A nanobody against an Escherichia coli helix-turn-helix regulator

The starting design was a 124-residue nanobody that set all three CDRs against a largely helical surface of its target, a helix-turn-helix transcriptional regulator from Escherichia coli.

Target sequence: ASPMSESLLKRKLREEKTSFSQILLDIRMHNARQLVFSKLSVNQISIRCGYASTAYFISVFRQYYGITPCQMFINQTMSVENRPSAQRSMQVSV

Starting nanobody: QVQLVESGGGLVQAGGSLRLSCAASGFIGFIGVMGWYRQAPGKQRELVAAITGGGGTTYGDSVKGRFTISRGNAKNTVYLQMNSLSVEDTAVYYCARLLLLDDSGRPIGKPGYWGQGTQVTVSS

Predicted structure:
């Protein structure tokens, strides 16, 4: 195989750096989603996910998921309350 | 192995319409901000439209009122309905996954992923 040209190498490196930023955003949002159901405040979640501003974090979260962290918590809570009793029974079967 | 695959490009007469589709795969969790860019010969790639996970949209000035961006039910598919096409709309159209939009609806940072592009040619 031919050696990669300097121009092609530079383009590939920029593309990898851009992909890294997207991967980092995806990881941060995945972690944030998991923490929505913890006992942490939204401020504490934002700090844990690497954001200096809670308002900015909420904006990013909403753009990513379409709803705010609070809305996501509310939606999940409503879904759990509507789940069949059988699933609750299995979780209590200690 | 994130992939963005565009379809729907082609040749159309001025005044006509086209609908572009973009299917996204390989995303973990997903969806985020998606958009369409275009690049005409000899010009820089420019934003055409973007859509957030919540359905908020933004449009380039030259396409407002003529183009509509939307998401499919699966949320990993994005469409661009292009109406009242003119020769100035001739370009390669690229689907892109964006990081964020600012308060004015403009992209913050460079898109994380690009498709290979689909040609749209508008004849007089």
């Amino acid at each position: 195989a031919s050696p990669m040209s300097e121009s092609l190498l530079k383009r590939k490196l920029r593309e990898e750096k851009t992909s890294f930023s997207q991967i980092l955003l995806d990881i941060r949002m995945h972690n944030a989603r998991q923490l929505v159901f913890s006992k942490l405040s939204v401020n504490q979640i934002s700090i844990r996910c690497g954001y200096a501003s809670t308002a900015y974090f909420i904006s990013v979260f909403r753009q990513y998921y379409g709803i705010t962290p609070c809305q996501m918590f509310i939606n999940q809570t409503m879904s759990v309350e509507n789940r069949p009793s059988a699933q609750r029974s299995m979780q209590v079967s200690v | 192995q994130v992939q963005l695959v565009e379809s729907g490009g082609g040749l159309v007469q001025a005044g006509g319409s086209l609908r572009l589709s973009c299917a996204a795969s390989g995303f973990i969790g997903f969806i985020g901000v998606m958009g369409w860019y275009r690049q005409a010969p000899g010009k820089q790639r420019e934003l055409v439209a973007a859509i957030t996970g919540g359905g908020g949209t933004t449009y380039g000035d030259s396409v407002k009122g003529r183009f509509t961006i939307s998401r499919g039910n699966a949320k990993n598919t994005v469409y661009l309905q292009m109406n009242s096409l003119s020769v100035e709309d001739t370009a390669v159209y690229y689907c892109a996954r964006l990081l964020l939009l600012d308060d004015s609806g403009r992209p913050i940072g460079k898109p994380g992923y690009w498709g290979q592009g689909t040609q749209v040619t508008v004849s007089s």

All structures and effects on binding here were computed, not measured. Numbering is sequential along each chain and follows no antibody scheme.

In CDR3, Arg97 formed a salt bridge with target Asp26 and a hydrogen bond to target Tyr64, and joined Leu99 and Tyr113 around target Gln22. Binder Leu100 lay against target Val60 and Gln63. The nanobody's backbone supplied hydrogen bonds from Gly32 to target Tyr64, and from Gly53 and Leu101 to target Gln63. Each variant was made from, and compared with, the best design so far, called the reference.

There was reason to expect that Leu98→Asp, in CDR3, made binding much weaker. The leucine had only grazed target Gln22, yet the variant could not be placed reliably. A carboxylate near target Asp26 may have been repelled, or may have unsettled the loop.

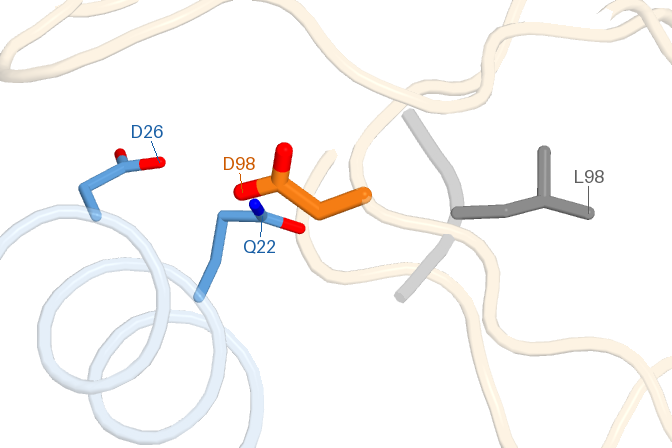
Leu98→Asp overlaid on the reference pose near target Gln22 and Asp26, with the old side chain gray, the new one orange and target residues blue. Throughout, dashed lines are the polar contacts of just the one model drawn; the text follows the consensus of the predictions, so the two can differ.

For Gly32→Phe, in CDR1, the computed result was far weaker binding. The glycine had bonded backbone to backbone with target Tyr64, and with phenylalanine no convincing complex emerged. So close an approach probably left no room for a ring.

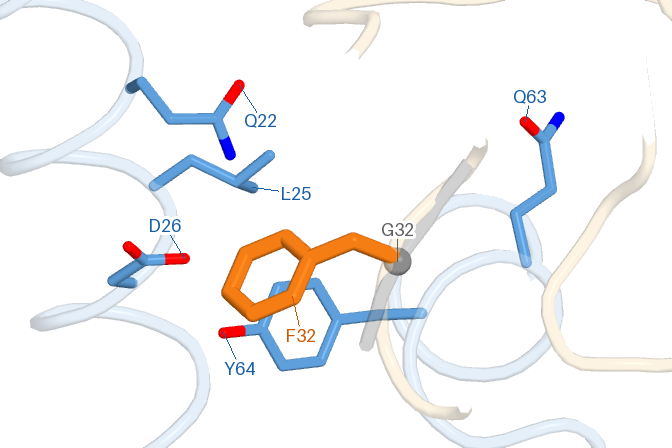
Gly32→Phe overlaid on the reference pose, with target Gln22, Leu25, Asp26, Gln63 and Tyr64.

With Ile31→Asn in CDR1 and Lys110→Gln in CDR3, the target was predicted to be engaged far better, and this variant became the reference. Where isoleucine had brushed target Tyr64, asparagine packed against it and hydrogen-bonded to its backbone. Position 110 stayed in marginal contact with target Thr18. Binder Gly54 gained a backbone bond with target Gln63, while Arg97 lost its bond to target Tyr64. The Asn31 amide offered the more visible explanation, but the two mutations were not separated.

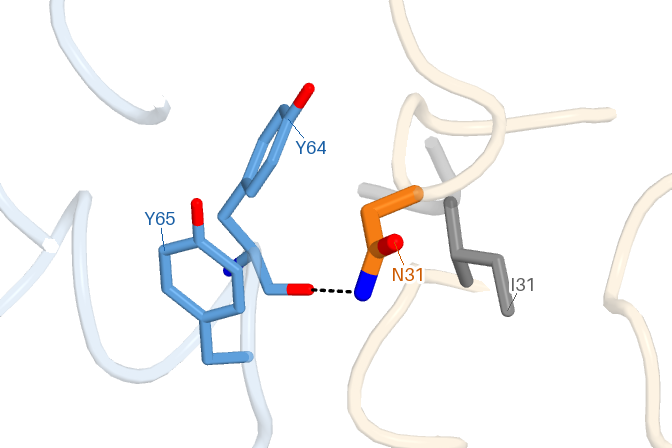
Ile31→Asn beside target Tyr64 and Tyr65.

Gly29→Val in CDR1 with Gly112→Asp in CDR3 was expected to weaken binding greatly. Gly29 had skimmed target Asp26 and Tyr64, and Gly112 target Glu15, Thr18, Ser19 and Gln22. The variant had no dependable pose. Either side chain might have crowded the interface, and the aspartate also brought negative charge toward target Glu15.

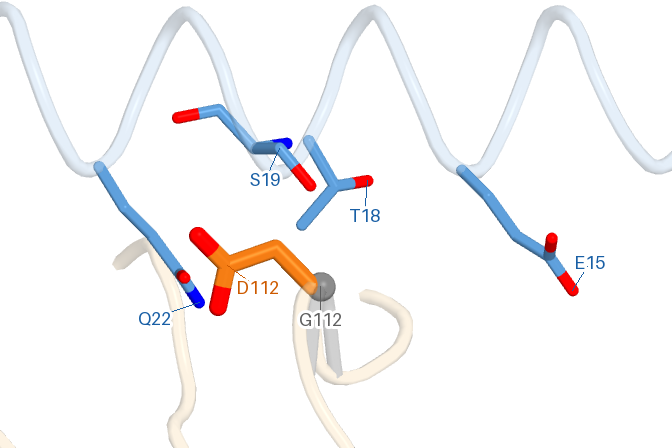
Gly112→Asp overlaid on the reference pose, with target Glu15, Thr18, Ser19 and Gln22.

The calculation for Leu101→Gln with Gly112→His, both in CDR3, gave much weaker binding. Again the binding mode became uncertain. Leu101 had bonded to target Gln63 through its backbone, which glutamine could in principle also do, so I suspected the bulk at 112, though both changes could have mattered.

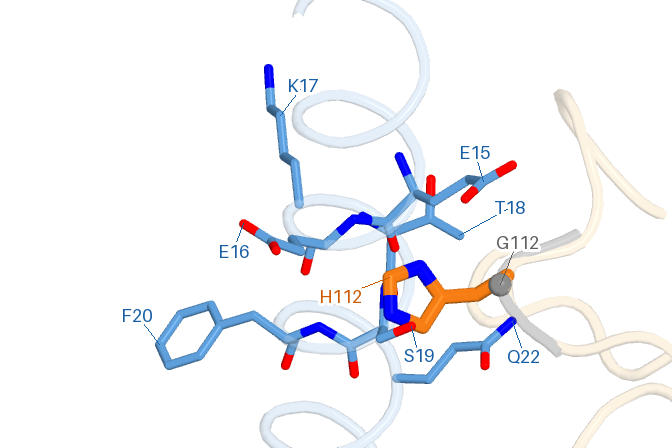
Gly112→His overlaid on the reference pose, with target Glu15 through Phe20 and Gln22.

With Val33→Leu in CDR1, the modelled engagement was far worse than the reference's. The longer side chain packed against target Gln63, which valine had hardly reached, and new contacts appeared with target Tyr64 and Tyr56. However, binder Thr52 and Gly54 let go of target Gln63, and Leu100 left target Leu25. The extra bulk seemed to win its contact by displacing CDR2.

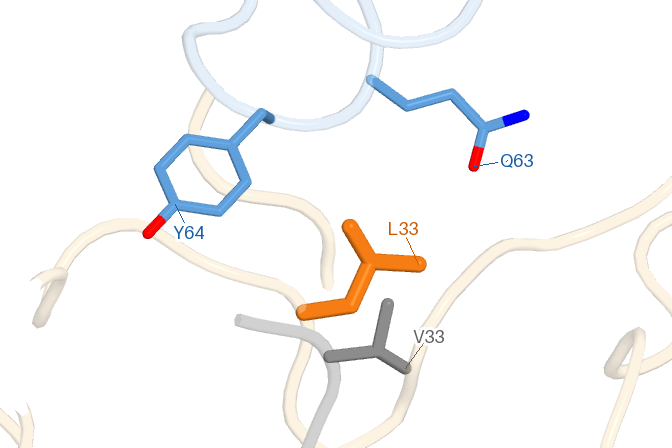
Val33→Leu beside target Gln63 and Tyr64.

There were grounds to expect that Asn31→Ile with Gln110→Pro weakened binding. The restored isoleucine lost asparagine's hold on target Tyr64, while proline, like glutamine, only grazed target Thr18. Binder Gly54 lost its bond to target Gln63, and Leu100 its contact with target Leu25. This fitted a useful role for Asn31, again without isolating it.

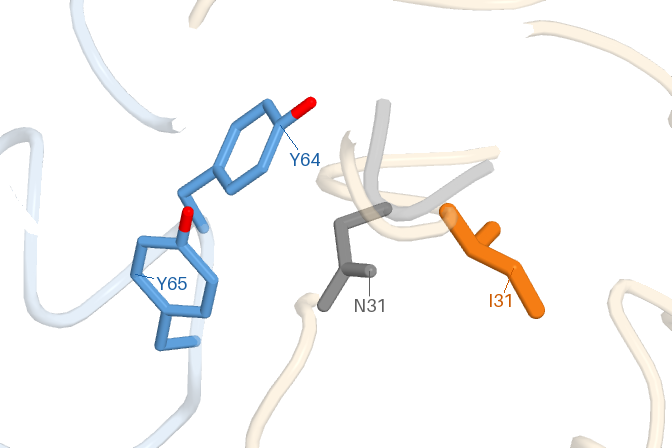
Asn31→Ile beside target Tyr64 and Tyr65.

For Phe30→Ser in CDR1 with Gln110→Arg, computed binding was weaker. Neither residue at 30 made a lasting target contact, but the arginine came near target Arg14, where like charges may have repelled. The same Gly54 and Leu100 contacts disappeared as in the preceding variant.

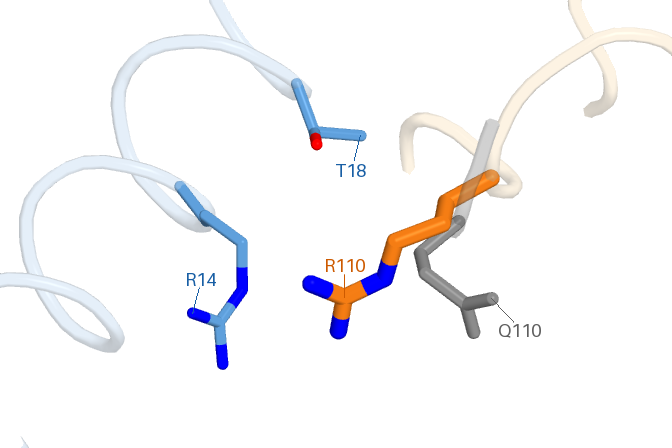
Gln110→Arg with target Arg14 and Thr18.

With Leu99→Pro in CDR3, predicted engagement improved, and the mutation joined Asn31 and Gln110 in the reference. Leucine had rested on target Ser21, Gln22 and Leu25, whereas proline merely brushed Gln22. In exchange, binder Arg97 gained a hydrogen bond to the backbone of target Gln22. Proline restricts the main chain, so it plausibly held the loop in a shape that suited Arg97.

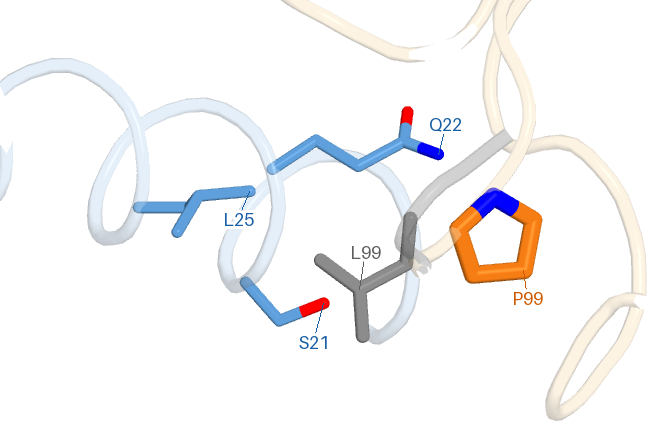
Leu99→Pro with target Ser21, Gln22 and Leu25.

Gly53→Ser in CDR2 with Arg97→Met was expected to make binding far weaker. No trustworthy pose remained. Methionine could replace neither arginine's salt bridge to target Asp26 nor its side-chain bond to target Gln22. Serine may also have crowded the spot where glycine had skirted target Gln63 and Tyr64.

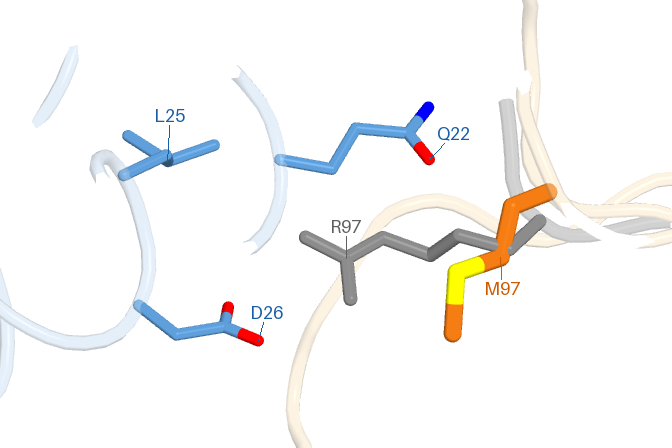
Arg97→Met overlaid on the reference pose, with target Gln22, Leu25 and Asp26.

Computed alone, Gln110→Arg gave weaker binding. Both side chains scarcely reached target Thr18, but binder Arg97 lost its bond to the backbone of target Gln22. No close approach to target Arg14 appeared this time, so direct repulsion could not be assumed, and the local contacts did not explain the loss.

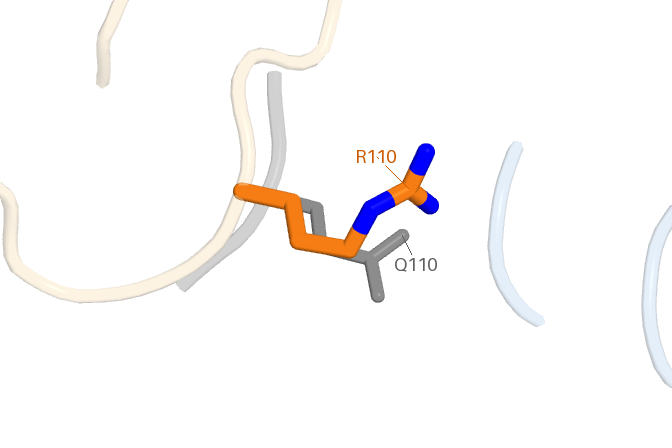
Gln110→Arg, with no target residue near enough to draw.

With Asn31→Pro and Arg97→Lys in place, the target was predicted to be held far less well. Lysine kept the salt bridge to target Asp26 but none of arginine's contacts with target Gln22, and proline lost those of asparagine with target Tyr64 and Tyr65. Binder Phe30 took up contact with Tyr64 instead, and Ile28 shifted from target Asp26 to His30, while Gly54 and Tyr113 lost contacts. Keeping the charge at 97 was not enough in this pairing.

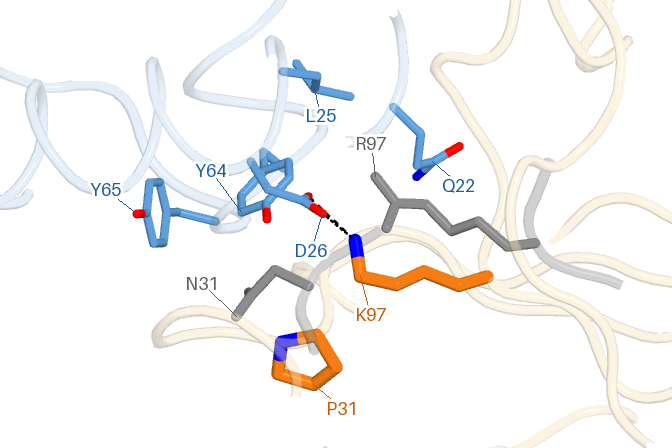
Arg97→Lys and Asn31→Pro with target Gln22, Leu25, Asp26, Tyr64 and Tyr65.

There was reason to expect that Ile108→Leu, in CDR3, left binding about the same. Neither isomer made steady contact with the target, and the reference kept isoleucine.

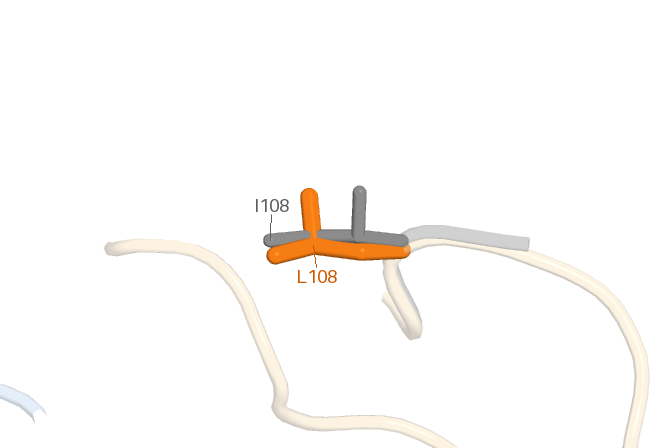
Ile108→Leu, with no target residue within drawing range.

The calculation for Phe27→Met in CDR1 with Gln110→Ser gave weaker binding. Methionine gave up phenylalanine's slight contact with target Asp26. Serine gained a backbone hydrogen bond to target Thr18, but binder Arg97 lost its hydrogen bonds with target Gln22, and Leu100 came off target Gln63. A bond at the rim apparently did not repay losses at the centre.

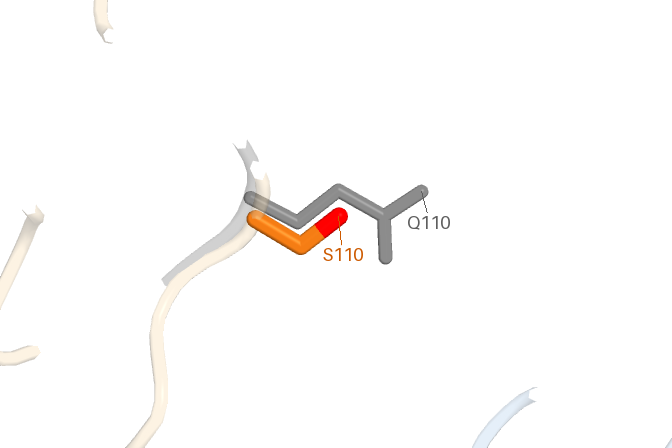
Gln110→Ser, with no target residue close enough to show.

With Asp103→Ser in CDR3, modelled engagement roughly matched the reference's. Neither residue held a target contact, so the charge seemed dispensable, and the mutation was not carried forward.

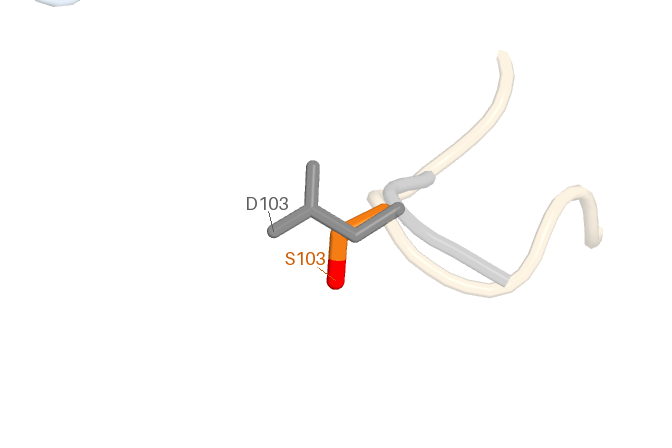
Asp103→Ser, with no target residue near enough to draw.

Asn31→Leu with Gly112→Tyr was expected to weaken binding sharply. The variant found no reliable placement. Leucine lacked the amide that had bonded to target Tyr64, and tyrosine put a large ring where the glycine backbone had bonded to target Ser19. Either could have been responsible.

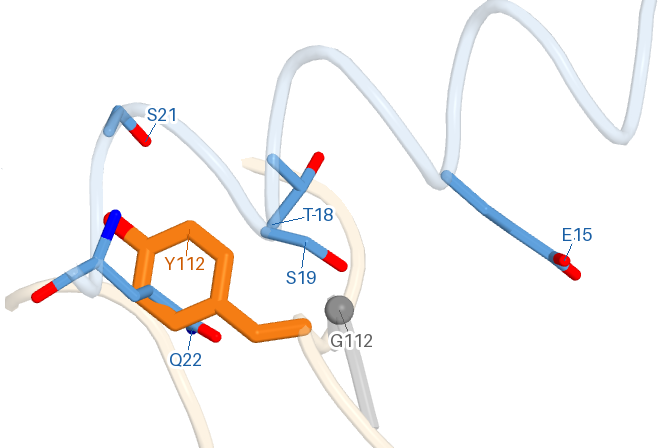
Gly112→Tyr overlaid on the reference pose, with target Glu15, Thr18, Ser19, Ser21 and Gln22.

For Thr52→Val in CDR2 with Arg97→Tyr, computed binding was much weaker. The complex could not be modelled with confidence. Valine roughly preserved the shape of the threonine that had lain against target Gln63, whereas tyrosine could not form a salt bridge with target Asp26, making the loss of arginine the likelier, though unproven, cause.

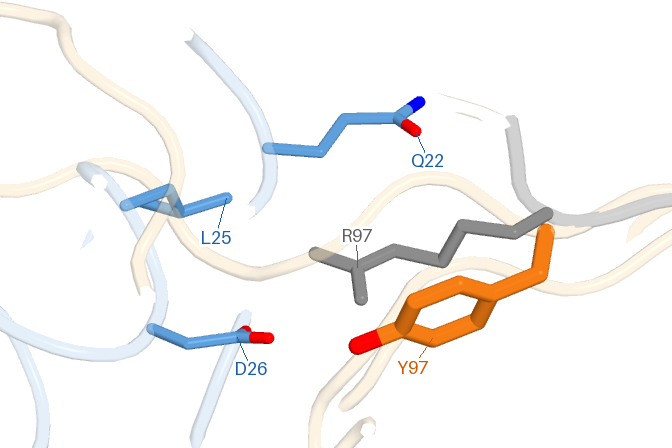
Arg97→Tyr overlaid on the reference pose, with target Gln22, Leu25 and Asp26.

The best design overall carried Ile31→Asn, Leu99→Pro and Lys110→Gln. It was predicted to bind far better than the start, with moderate confidence in its interface.

Final nanobody: QVQLVESGGGLVQAGGSLRLSCAASGFIGFNGVMGWYRQAPGKQRELVAAITGGGGTTYGDSVKGRFTISRGNAKNTVYLQMNSLSVEDTAVYYCARLPLLDDSGRPIGQPGYWGQGTQVTVSS

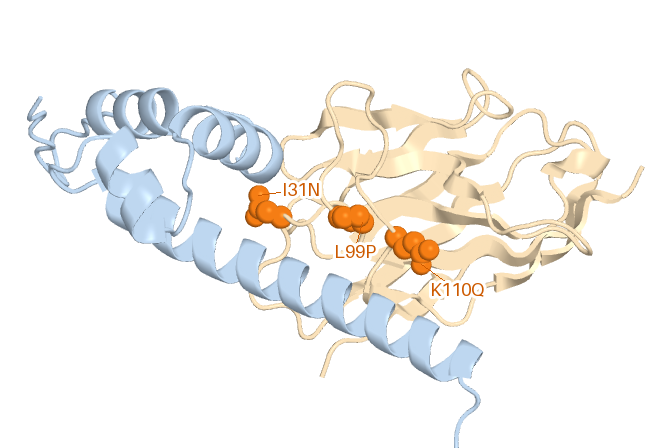
The final complex, with the target pale blue, the binder pale orange and the side chains that differ from the start as orange spheres.

For this target, the predictions favored a binder that gripped both the Gln22 to Asp26 stretch and the Gln63 to Tyr65 stretch. At the first, they favored binder Arg97, combining charge with hydrogen bonding, supported by Pro99 and with Tyr113 packed alongside. At the second, they favored a small polar amide at binder position 31 and close backbone approaches by Gly54 and Leu101, with Thr52 against target Gln63. The binder's hydrophobic Leu100 bridged the two patches, and glutamine fared better than arginine at 110.

The predictions disfavored added bulk at binder positions 32 and 33 and an acid at 98. Every variant that replaced Arg97 or Gly112 also fared far worse, although always alongside another mutation. New contacts generally did not help when they cost the central hydrogen bonds to target Gln22 and Gln63.